Substitutions in a minibinder against a Lachnospiraceae DUF4160 domain-containing protein

Target sequence: MPVYIRYRGWYVYFWTNENDEPIHFHIAQGKPTPNATKIWILQNNSFRLENNNSKVPANVLRHILAVMQVSIEEYKEYWLTYHHEIHYHEPR

Starting binder, 87 residues: QAELNFGRLSLMRLVRSLRRDRGVSREALRILERAARAGVPVRTREDFDAALRSAGASPSIRRELAAYRDEAVARYRRMQDILAEDD

The two are predicted to dock like this:
Amino acid sequence: MPVYIRYRGWYVYFWTNENDEPIHFHIAQGKPTPNATKIWILQNNSFRLENNNSKVPANVLRHILAVMQVSIEEYKEYWLTYHHEIHYHEPR
Amino acid sequence: QAELNFGRLSLMRLVRSLRRDRGVSREALRILERAARAGVPVRTREDFDAALRSAGASPSIRRELAAYRDEAVARYRRMQDILAEDD
């Protein structure tokens, strides 16, 4: 699994074996886990928290989301080096 | 310490921006694309210049692209600063 950010023991990453999954990222402390915090990137470049299973503290989450927002085009380029396309989670 | 992968991706973002806005010559864009594909982190002005030289940029192409060097470095630094901010 590619790691995008390492920040104070927290990892921002994604899995490469999820074909056709909408673009998203996980946050975990220490070692990546399958049920780690999951955040969708929406078509308007906003974020939607699916869950916070890693229990990311609010200050850590705020910093990570701020840098993800500024670097969102870089993240999309990183995603595309492992996935063939981007499509977005559709909130209802 | 933060390990930030977006330093490797800054040239890819710049290629996309310049292709859309057509702000540089076709040769400059081709050289920048080659540098971006090499995946070398661009964190400083020196990194930017080295990446262009390794991609085969002539002095005139390096001068043409120099206008975007400070933007790329400032963008990387902005992202570093966000992660370094206190609450």
């Amino acid at each position: 699994m590619p790691v995008y950010i390492r920040y104070r023991g927290w990892y921002v990453y994604f899995w490469t074996n999820e074909n056709d999954e909408p673009i998203h990222f996980h946050i975990a402390q220490g070692k990546p886990t399958p049920n780690a915090t999951k955040i969708w990137i929406l078509q308007n470049n906003s974020f939607r928290l699916e869950n916070n299973n890693s229990k990311v503290p609010a200050n850590v989450l705020r910093h990570i989301l701020a840098v993800m927002q500024v670097s969102i085009e870089e993240y999309k380029e990183y995603w595309l080096t492992y996935h063939h396309e981007i499509h977005y989670h559709e909130p209802r | 310490q933060a390990e930030l992968n977006f330093g490797r991706l800054s040239l890819m973002r710049l290629v996309r921006s310049l292709r859309r806005d057509r702000g540089v010559s076709r040769e400059a864009l081709r050289i920048l694309e080659r540098a971006a594909r090499a995946g070398v982190p661009v964190r400083t002005r020196e990194d930017f210049d080295a990446a262009l030289r390794s991609a085969g940029a002539s002095p005139s192409i390096r001068r043409e692209l120099a206008a975007y060097r400070d933007e790329a470095v400032a963008r990387y630094r902005r992202m570093q600063d966000i992660l370094a901010e206190d609450d």

The site on the target comprised an N-terminal strand, including Y4, R6 and Y7, and a helical surface with a largely nonpolar patch (A66, V67, V70) beside an acidic one (E73, E74, E77). The starting binder paired its own short strand with the target's, set helix 1 against the acidic patch and laid helix 4 over the nonpolar one. All structures and effects described here were predicted computationally, and binding was never measured. Each design was made from, and compared with, the best one so far, called the reference.

(1) M12E replaced a methionine in binder helix 1 that rested against target E77. The design was expected to bind about as well as the reference and was not kept. E12 had no stable contact, and binder L9 lost its packing, while binder R20 gained a salt bridge to target E77, R13 reached target Y78 and I82 reached target H63. These gains may have offset the losses.

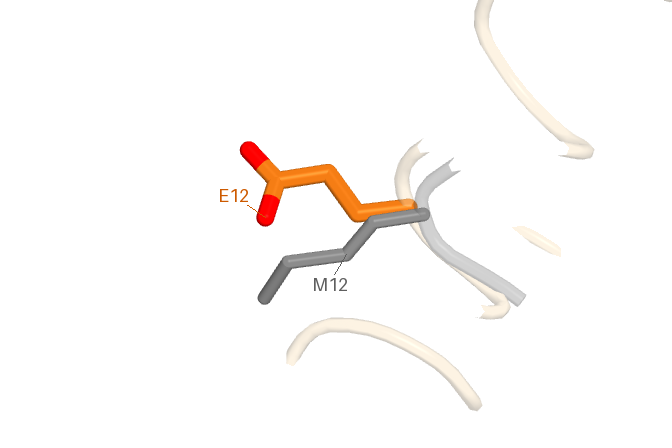
M12E, with no target residue near enough to draw; close-ups show the old side chain in gray, the new in orange and target residues in blue. Only one of the repeated predictions is pictured each time, with dashes for its possible hydrogen bonds; the text follows the consensus of the predictions, so the two can differ.

(2) Binder R75, in helix 4, formed a salt bridge with target E74 and a hydrogen bond to the backbone of target V70. With R75Q, the design was expected to be a weaker binder. Its placement on the target was uncertain, but glutamine is shorter and uncharged, so loss of the ion pair was a likely cause.

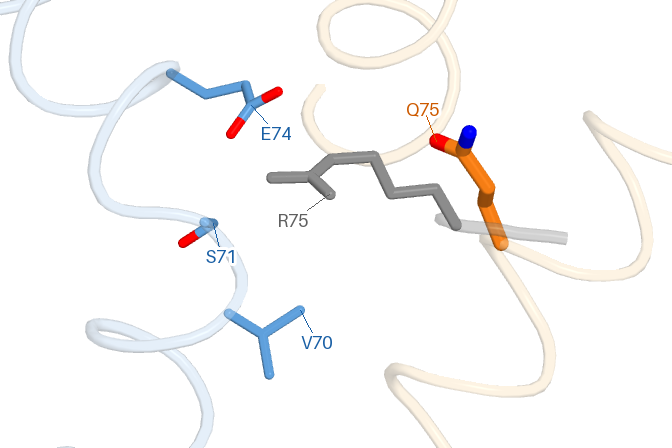
R75Q, with target V70, S71 and E74.

(3) M12D put aspartate in place of the binder methionine that lay against target E77. Predicted binding was essentially unchanged, and the reference stayed. D12 only grazed E77, and binder R75 exchanged its hydrogen bond to target V70 for packing. Since both acidic replacements were tolerated, the methionine's contact probably contributed little.

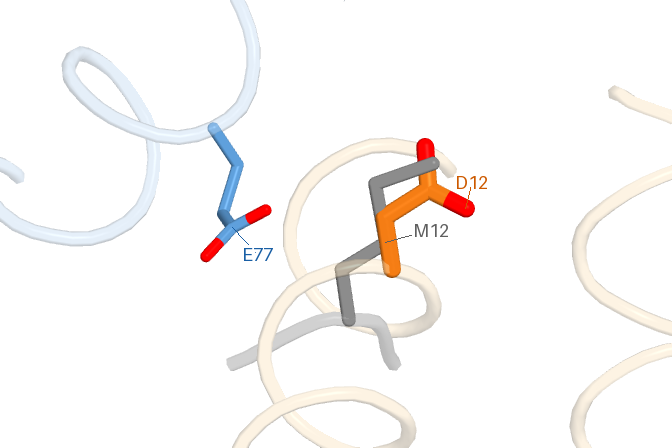
M12D, with target E77.

(4) E3K reversed a charge in the binder's strand, where E3 lay against target R6 and held it by both backbone hydrogen bonding and a salt bridge. A weaker binder was expected, and no reliable complex emerged. Lysine retains the backbone groups needed for strand pairing, so the likelier problem was a positive charge facing the arginine.

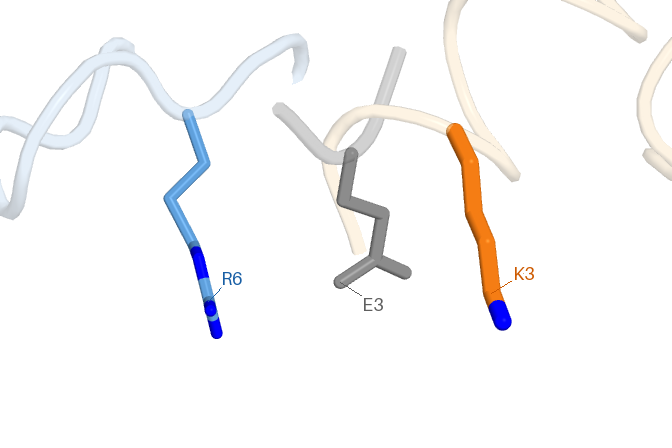
E3K, with target R6.

(5) E85D and D86N were made together in the binder's C-terminal tail. The backbone of E85 had hydrogen-bonded to target H63, which D86 only brushed. This design was expected to be a weaker binder than the reference. Its contacts could not be read with confidence, and the effect could not be assigned to either the shortened side chain or the lost charge.

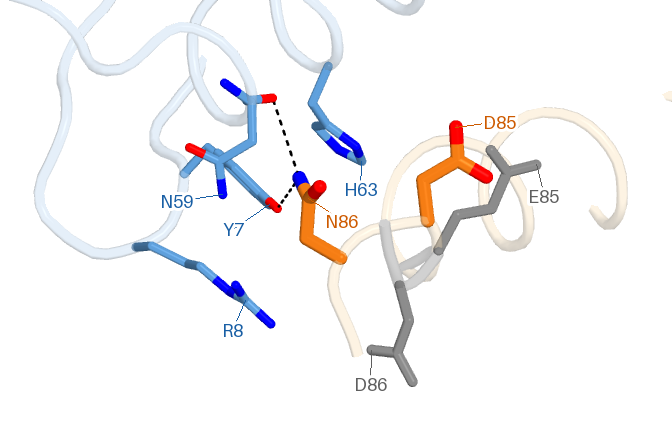
E85D and D86N, with target Y7, R8, N59 and H63.

(6) The binder's terminal residue, D87, formed a salt bridge with target R62 and both touched and hydrogen-bonded to target N59. D87Q gave what was expected to be a weaker binder, with an ill-defined position on the target. Glutamine can still form hydrogen bonds, which suggested that aspartate's charge or shorter reach mattered here.

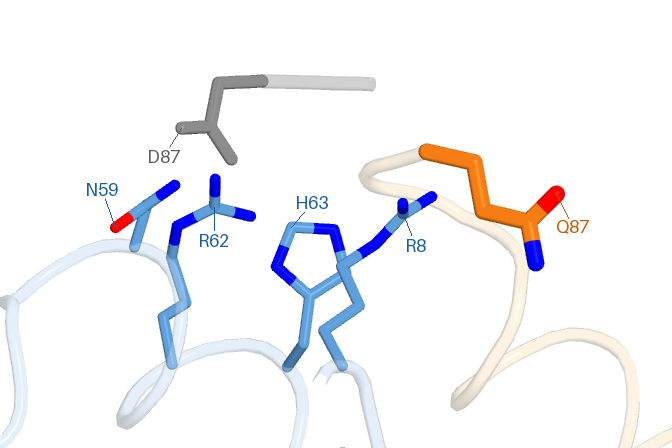
D87Q overlaid on the reference pose, with target R8, N59, R62 and H63.

(7) D87V placed a small, branched, nonpolar residue at the binder position that had engaged target N59 and R62. The expectation was for a weaker binder, and the docking was unreliable. Valine and glutamine differ in size and polarity but both lack a negative charge, making the lost attraction to R62 the simplest shared explanation.

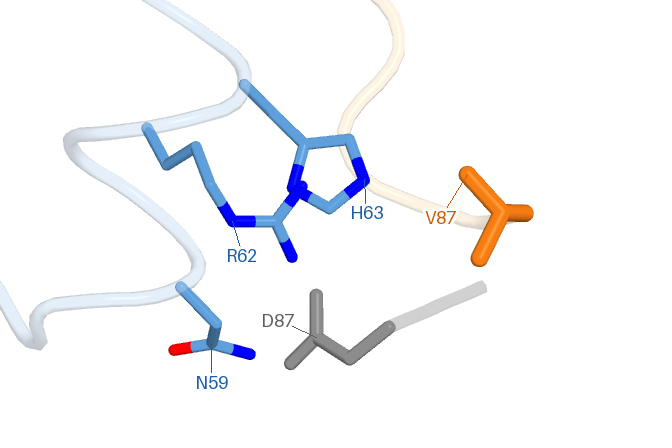
D87V overlaid on the reference pose, with target N59, R62 and H63.

(8) In binder helix 1, L9 was nestled against target Y4, E74 and Y78. The L9R design was expected to be neither a stronger nor a weaker binder and was not carried forward. R9 lay along target E73 and E77 and formed salt bridges with them, and binder R13 also paired with E73. However, the leucine's aromatic contacts were gone, and binder N5 lost its hydrogen bond to target V3 and its packing on Y4. Charge pairing appeared to have been traded evenly for contacts near the target's strand.

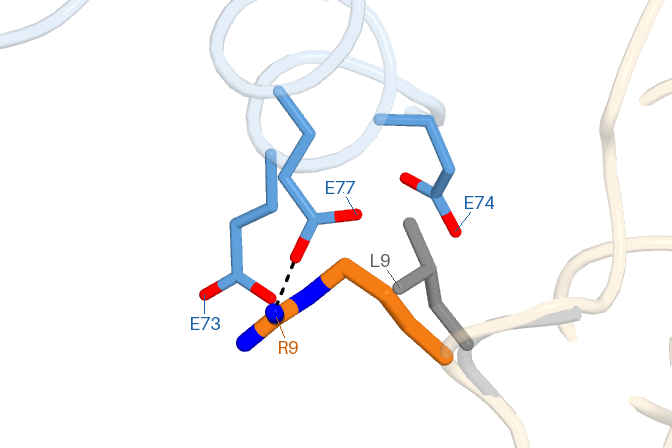
L9R, with target E73, E74 and E77.

(9) A2L enlarged a residue in the binder's strand that had made only glancing contact with target R6. The resulting design was expected to be a weaker binder. No dependable pose was obtained, so crowding of the paired strands by leucine remained only a possibility.

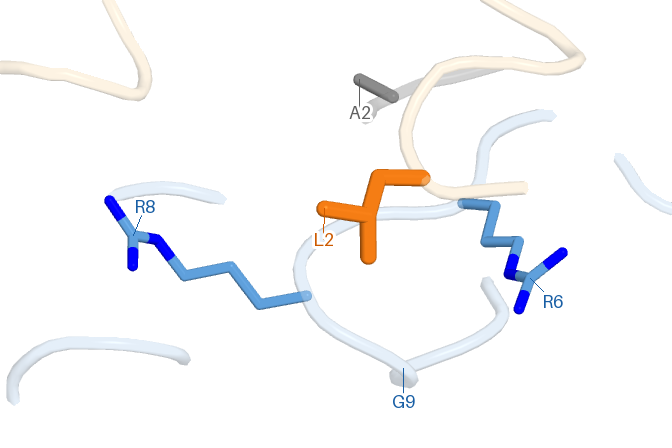
A2L, with target R6, R8 and G9.

(10) F6W and E85R altered opposite ends of the binder. F6, in the loop after the strand, sat against target Y4 and V67, and E85 bonded through its backbone to target H63. Together they were expected to yield a weaker binder, whose orientation was uncertain. Tryptophan may have been too bulky, or arginine unsuited to the region around target R62 and H63, but neither was tested alone.

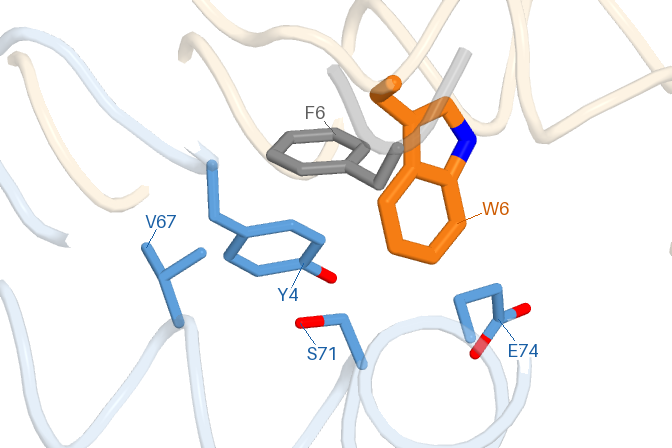
F6W, with target Y4, V67, S71 and E74.

(11) S17Q changed a residue in binder helix 1 that had no lasting contact with the target. The design was expected to be a stronger binder and became the reference. Q17 also stayed clear of the target, although binder F6 now touched target S71. Glutamine favors helices more than serine does and may have steadied the helix bearing L9, R13 and R16.

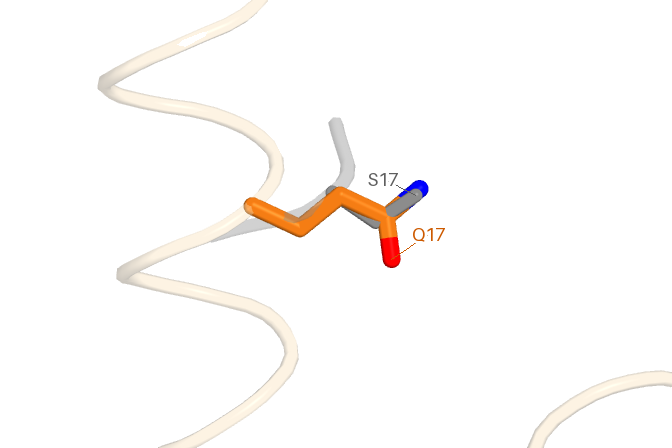
S17Q, with no target residue near enough to draw.

(12) E85S shortened and neutralized the binder tail residue whose backbone bonded to target H63. No real change in binding was expected, and the substitution was not retained. S85 preserved the backbone bond and added a side-chain hydrogen bond to H63. Glutamate thus seemed dispensable here, though this did not establish how aspartate or arginine would have behaved alone.

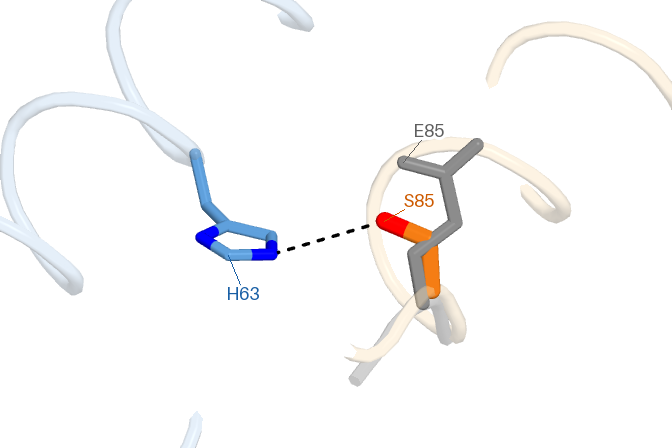
E85S, with target H63.

(13) A72R and M79G were combined in binder helix 4. A72 made no regular contact with the target, whereas M79 lay against target V67 and S71. A much weaker binder was expected, and the complex was poorly defined. Glycine removes the packing side chain and tends to destabilize helices, making M79G the likelier cause, although this design could not separate the two.

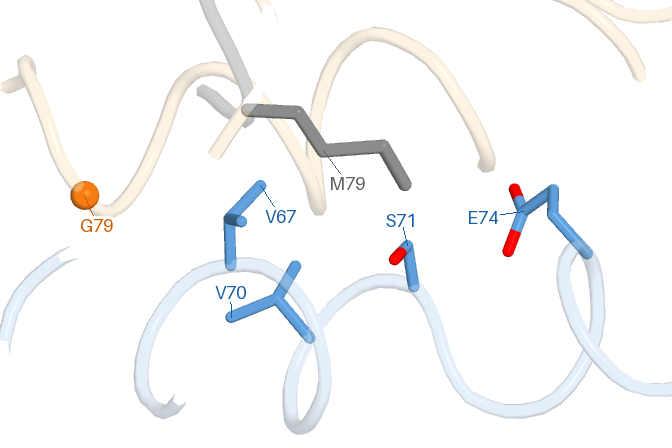
M79G overlaid on the reference pose, with target V67, V70, S71 and E74.

(14) F6S removed the aromatic ring from the binder loop residue that, in the current reference, rested on target S71. This design was expected to be a far weaker binder and had no trustworthy pose. The ring probably filled space between the target's strand and helical surface, or supported the binder's own loop, in a way that a small polar side chain could not.

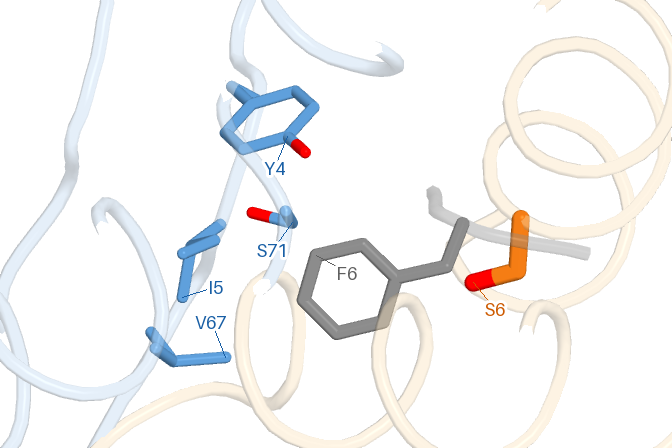
F6S overlaid on the reference pose, with target Y4, I5, V67 and S71.

(15) R16Q in binder helix 1 was paired with D87P in the tail. R16 lay against target E77 and formed a salt bridge with it, while D87 now bonded to target R62 through its backbone. The pair was expected to make a much weaker binder, and its placement was unresolved. Glutamine cannot form the salt bridge, and proline lacks both aspartate's charge and a backbone NH, so either or both could have been responsible.

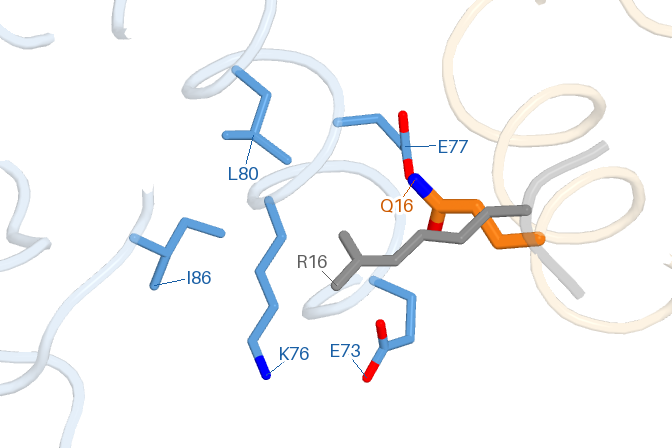
R16Q overlaid on the reference pose, with target E73, K76, E77, L80 and I86.

(16) I61V trimmed a methyl group from a residue in binder helix 4 that did not engage the target. A stronger binder was expected, and this design, carrying S17Q and I61V, became the reference. V61 remained away from the target, and binder F6 lost its contact with target S71. The contacts did not explain the gain.

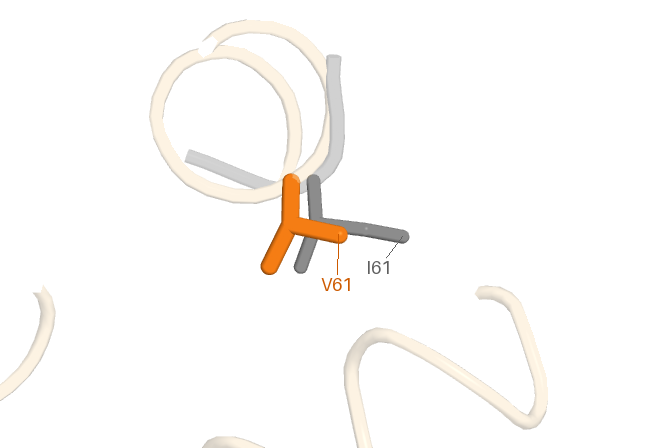
I61V, with no target residue near enough to draw.

(17) D47E in binder helix 3 was combined with A72R in helix 4, at positions without persistent target contacts. The design was expected to be a stronger binder, and both substitutions were carried forward. Neither new side chain engaged the target steadily, but the interface shifted. Binder F6 moved from target Y4 to S71, S10 met target E74, R13 replaced R16 in packing against target E77, and I82 left target V70. The benefit was presumably indirect and could not be credited to either substitution alone.

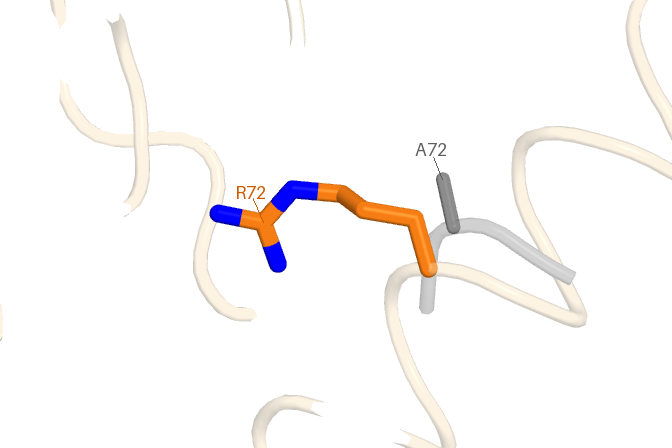
A72R, with no target residue near enough to draw.

(18) M79G was made alone, removing the binder side chain that spanned target V67, V70 and S71. The expected result was a far weaker binder, for which no credible complex was found. With R72 already in the reference, this isolated the effect of glycine and suggested that it also accounted for design 13. Lost nonpolar packing, a loosened helix 4, or both were the likely reasons.

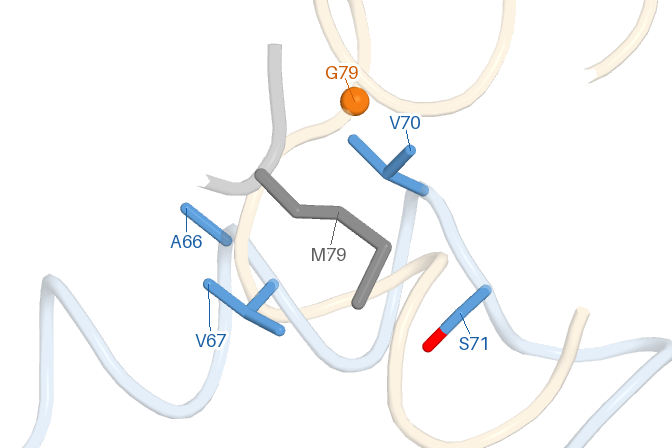
M79G overlaid on the reference pose, with target A66, V67, V70 and S71.

(19) Q80M replaced a polar residue in binder helix 4 that had no consistent contact with the target. The design was expected to be a stronger binder and became the reference. M80 did not engage the target either. It may have supported the helix around binder M79 and L83, but the contacts offered no explanation.

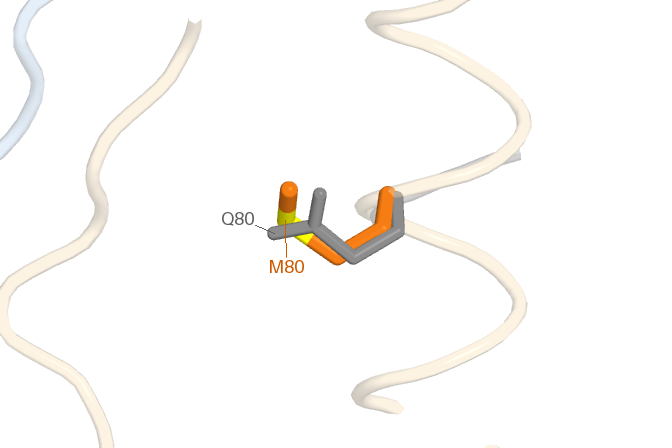
Q80M, with no target residue near enough to draw.

Design 19, carrying S17Q, D47E, I61V, A72R and Q80M, was the best overall. It had a confidently modelled interface and was expected to be a much stronger binder than the starting design.

Final binder: QAELNFGRLSLMRLVRQLRRDRGVSREALRILERAARAGVPVRTREEFDAALRSAGASPSVRRELAAYRDERVARYRRMMDILAEDD

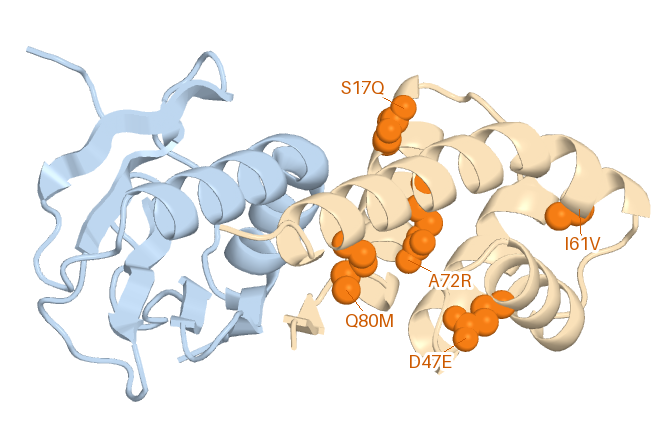
The final complex, with the target in pale blue, the binder in pale orange and side chains that differ from the start as orange spheres.

Against this target, the predictions favored a binder that paired its backbone with the target's strand at Y4 and R6, with an acidic residue at binder position 3 facing R6. They favored large nonpolar side chains on the helical surface: binder M79 over target V67, V70 and S71, flanked by I82 and L83, and binder F6 beside target S71. The acidic patch was met by arginines, with binder R75 and R13 pairing with target E74 and binder R16 with target E77. Of these, only R75 was tested alone.

The substitutions to avoid, according to the predictions, were above all glycine at binder position 79 and serine at 6, followed by lysine at 3, glutamine at 75 and leucine at 2. Aspartate was preferred at binder position 87, although its salt bridge to target R62 did not persist in the final model. Binder position 12 tolerated acidic residues, 9 arginine and 85 serine, all without predicted gain, so a new salt bridge or hydrogen bond was not enough by itself. Every retained substitution lay at a position without steady target contact. The predictions therefore favored preserving the main contact residues while refining the helices that carried and surrounded them.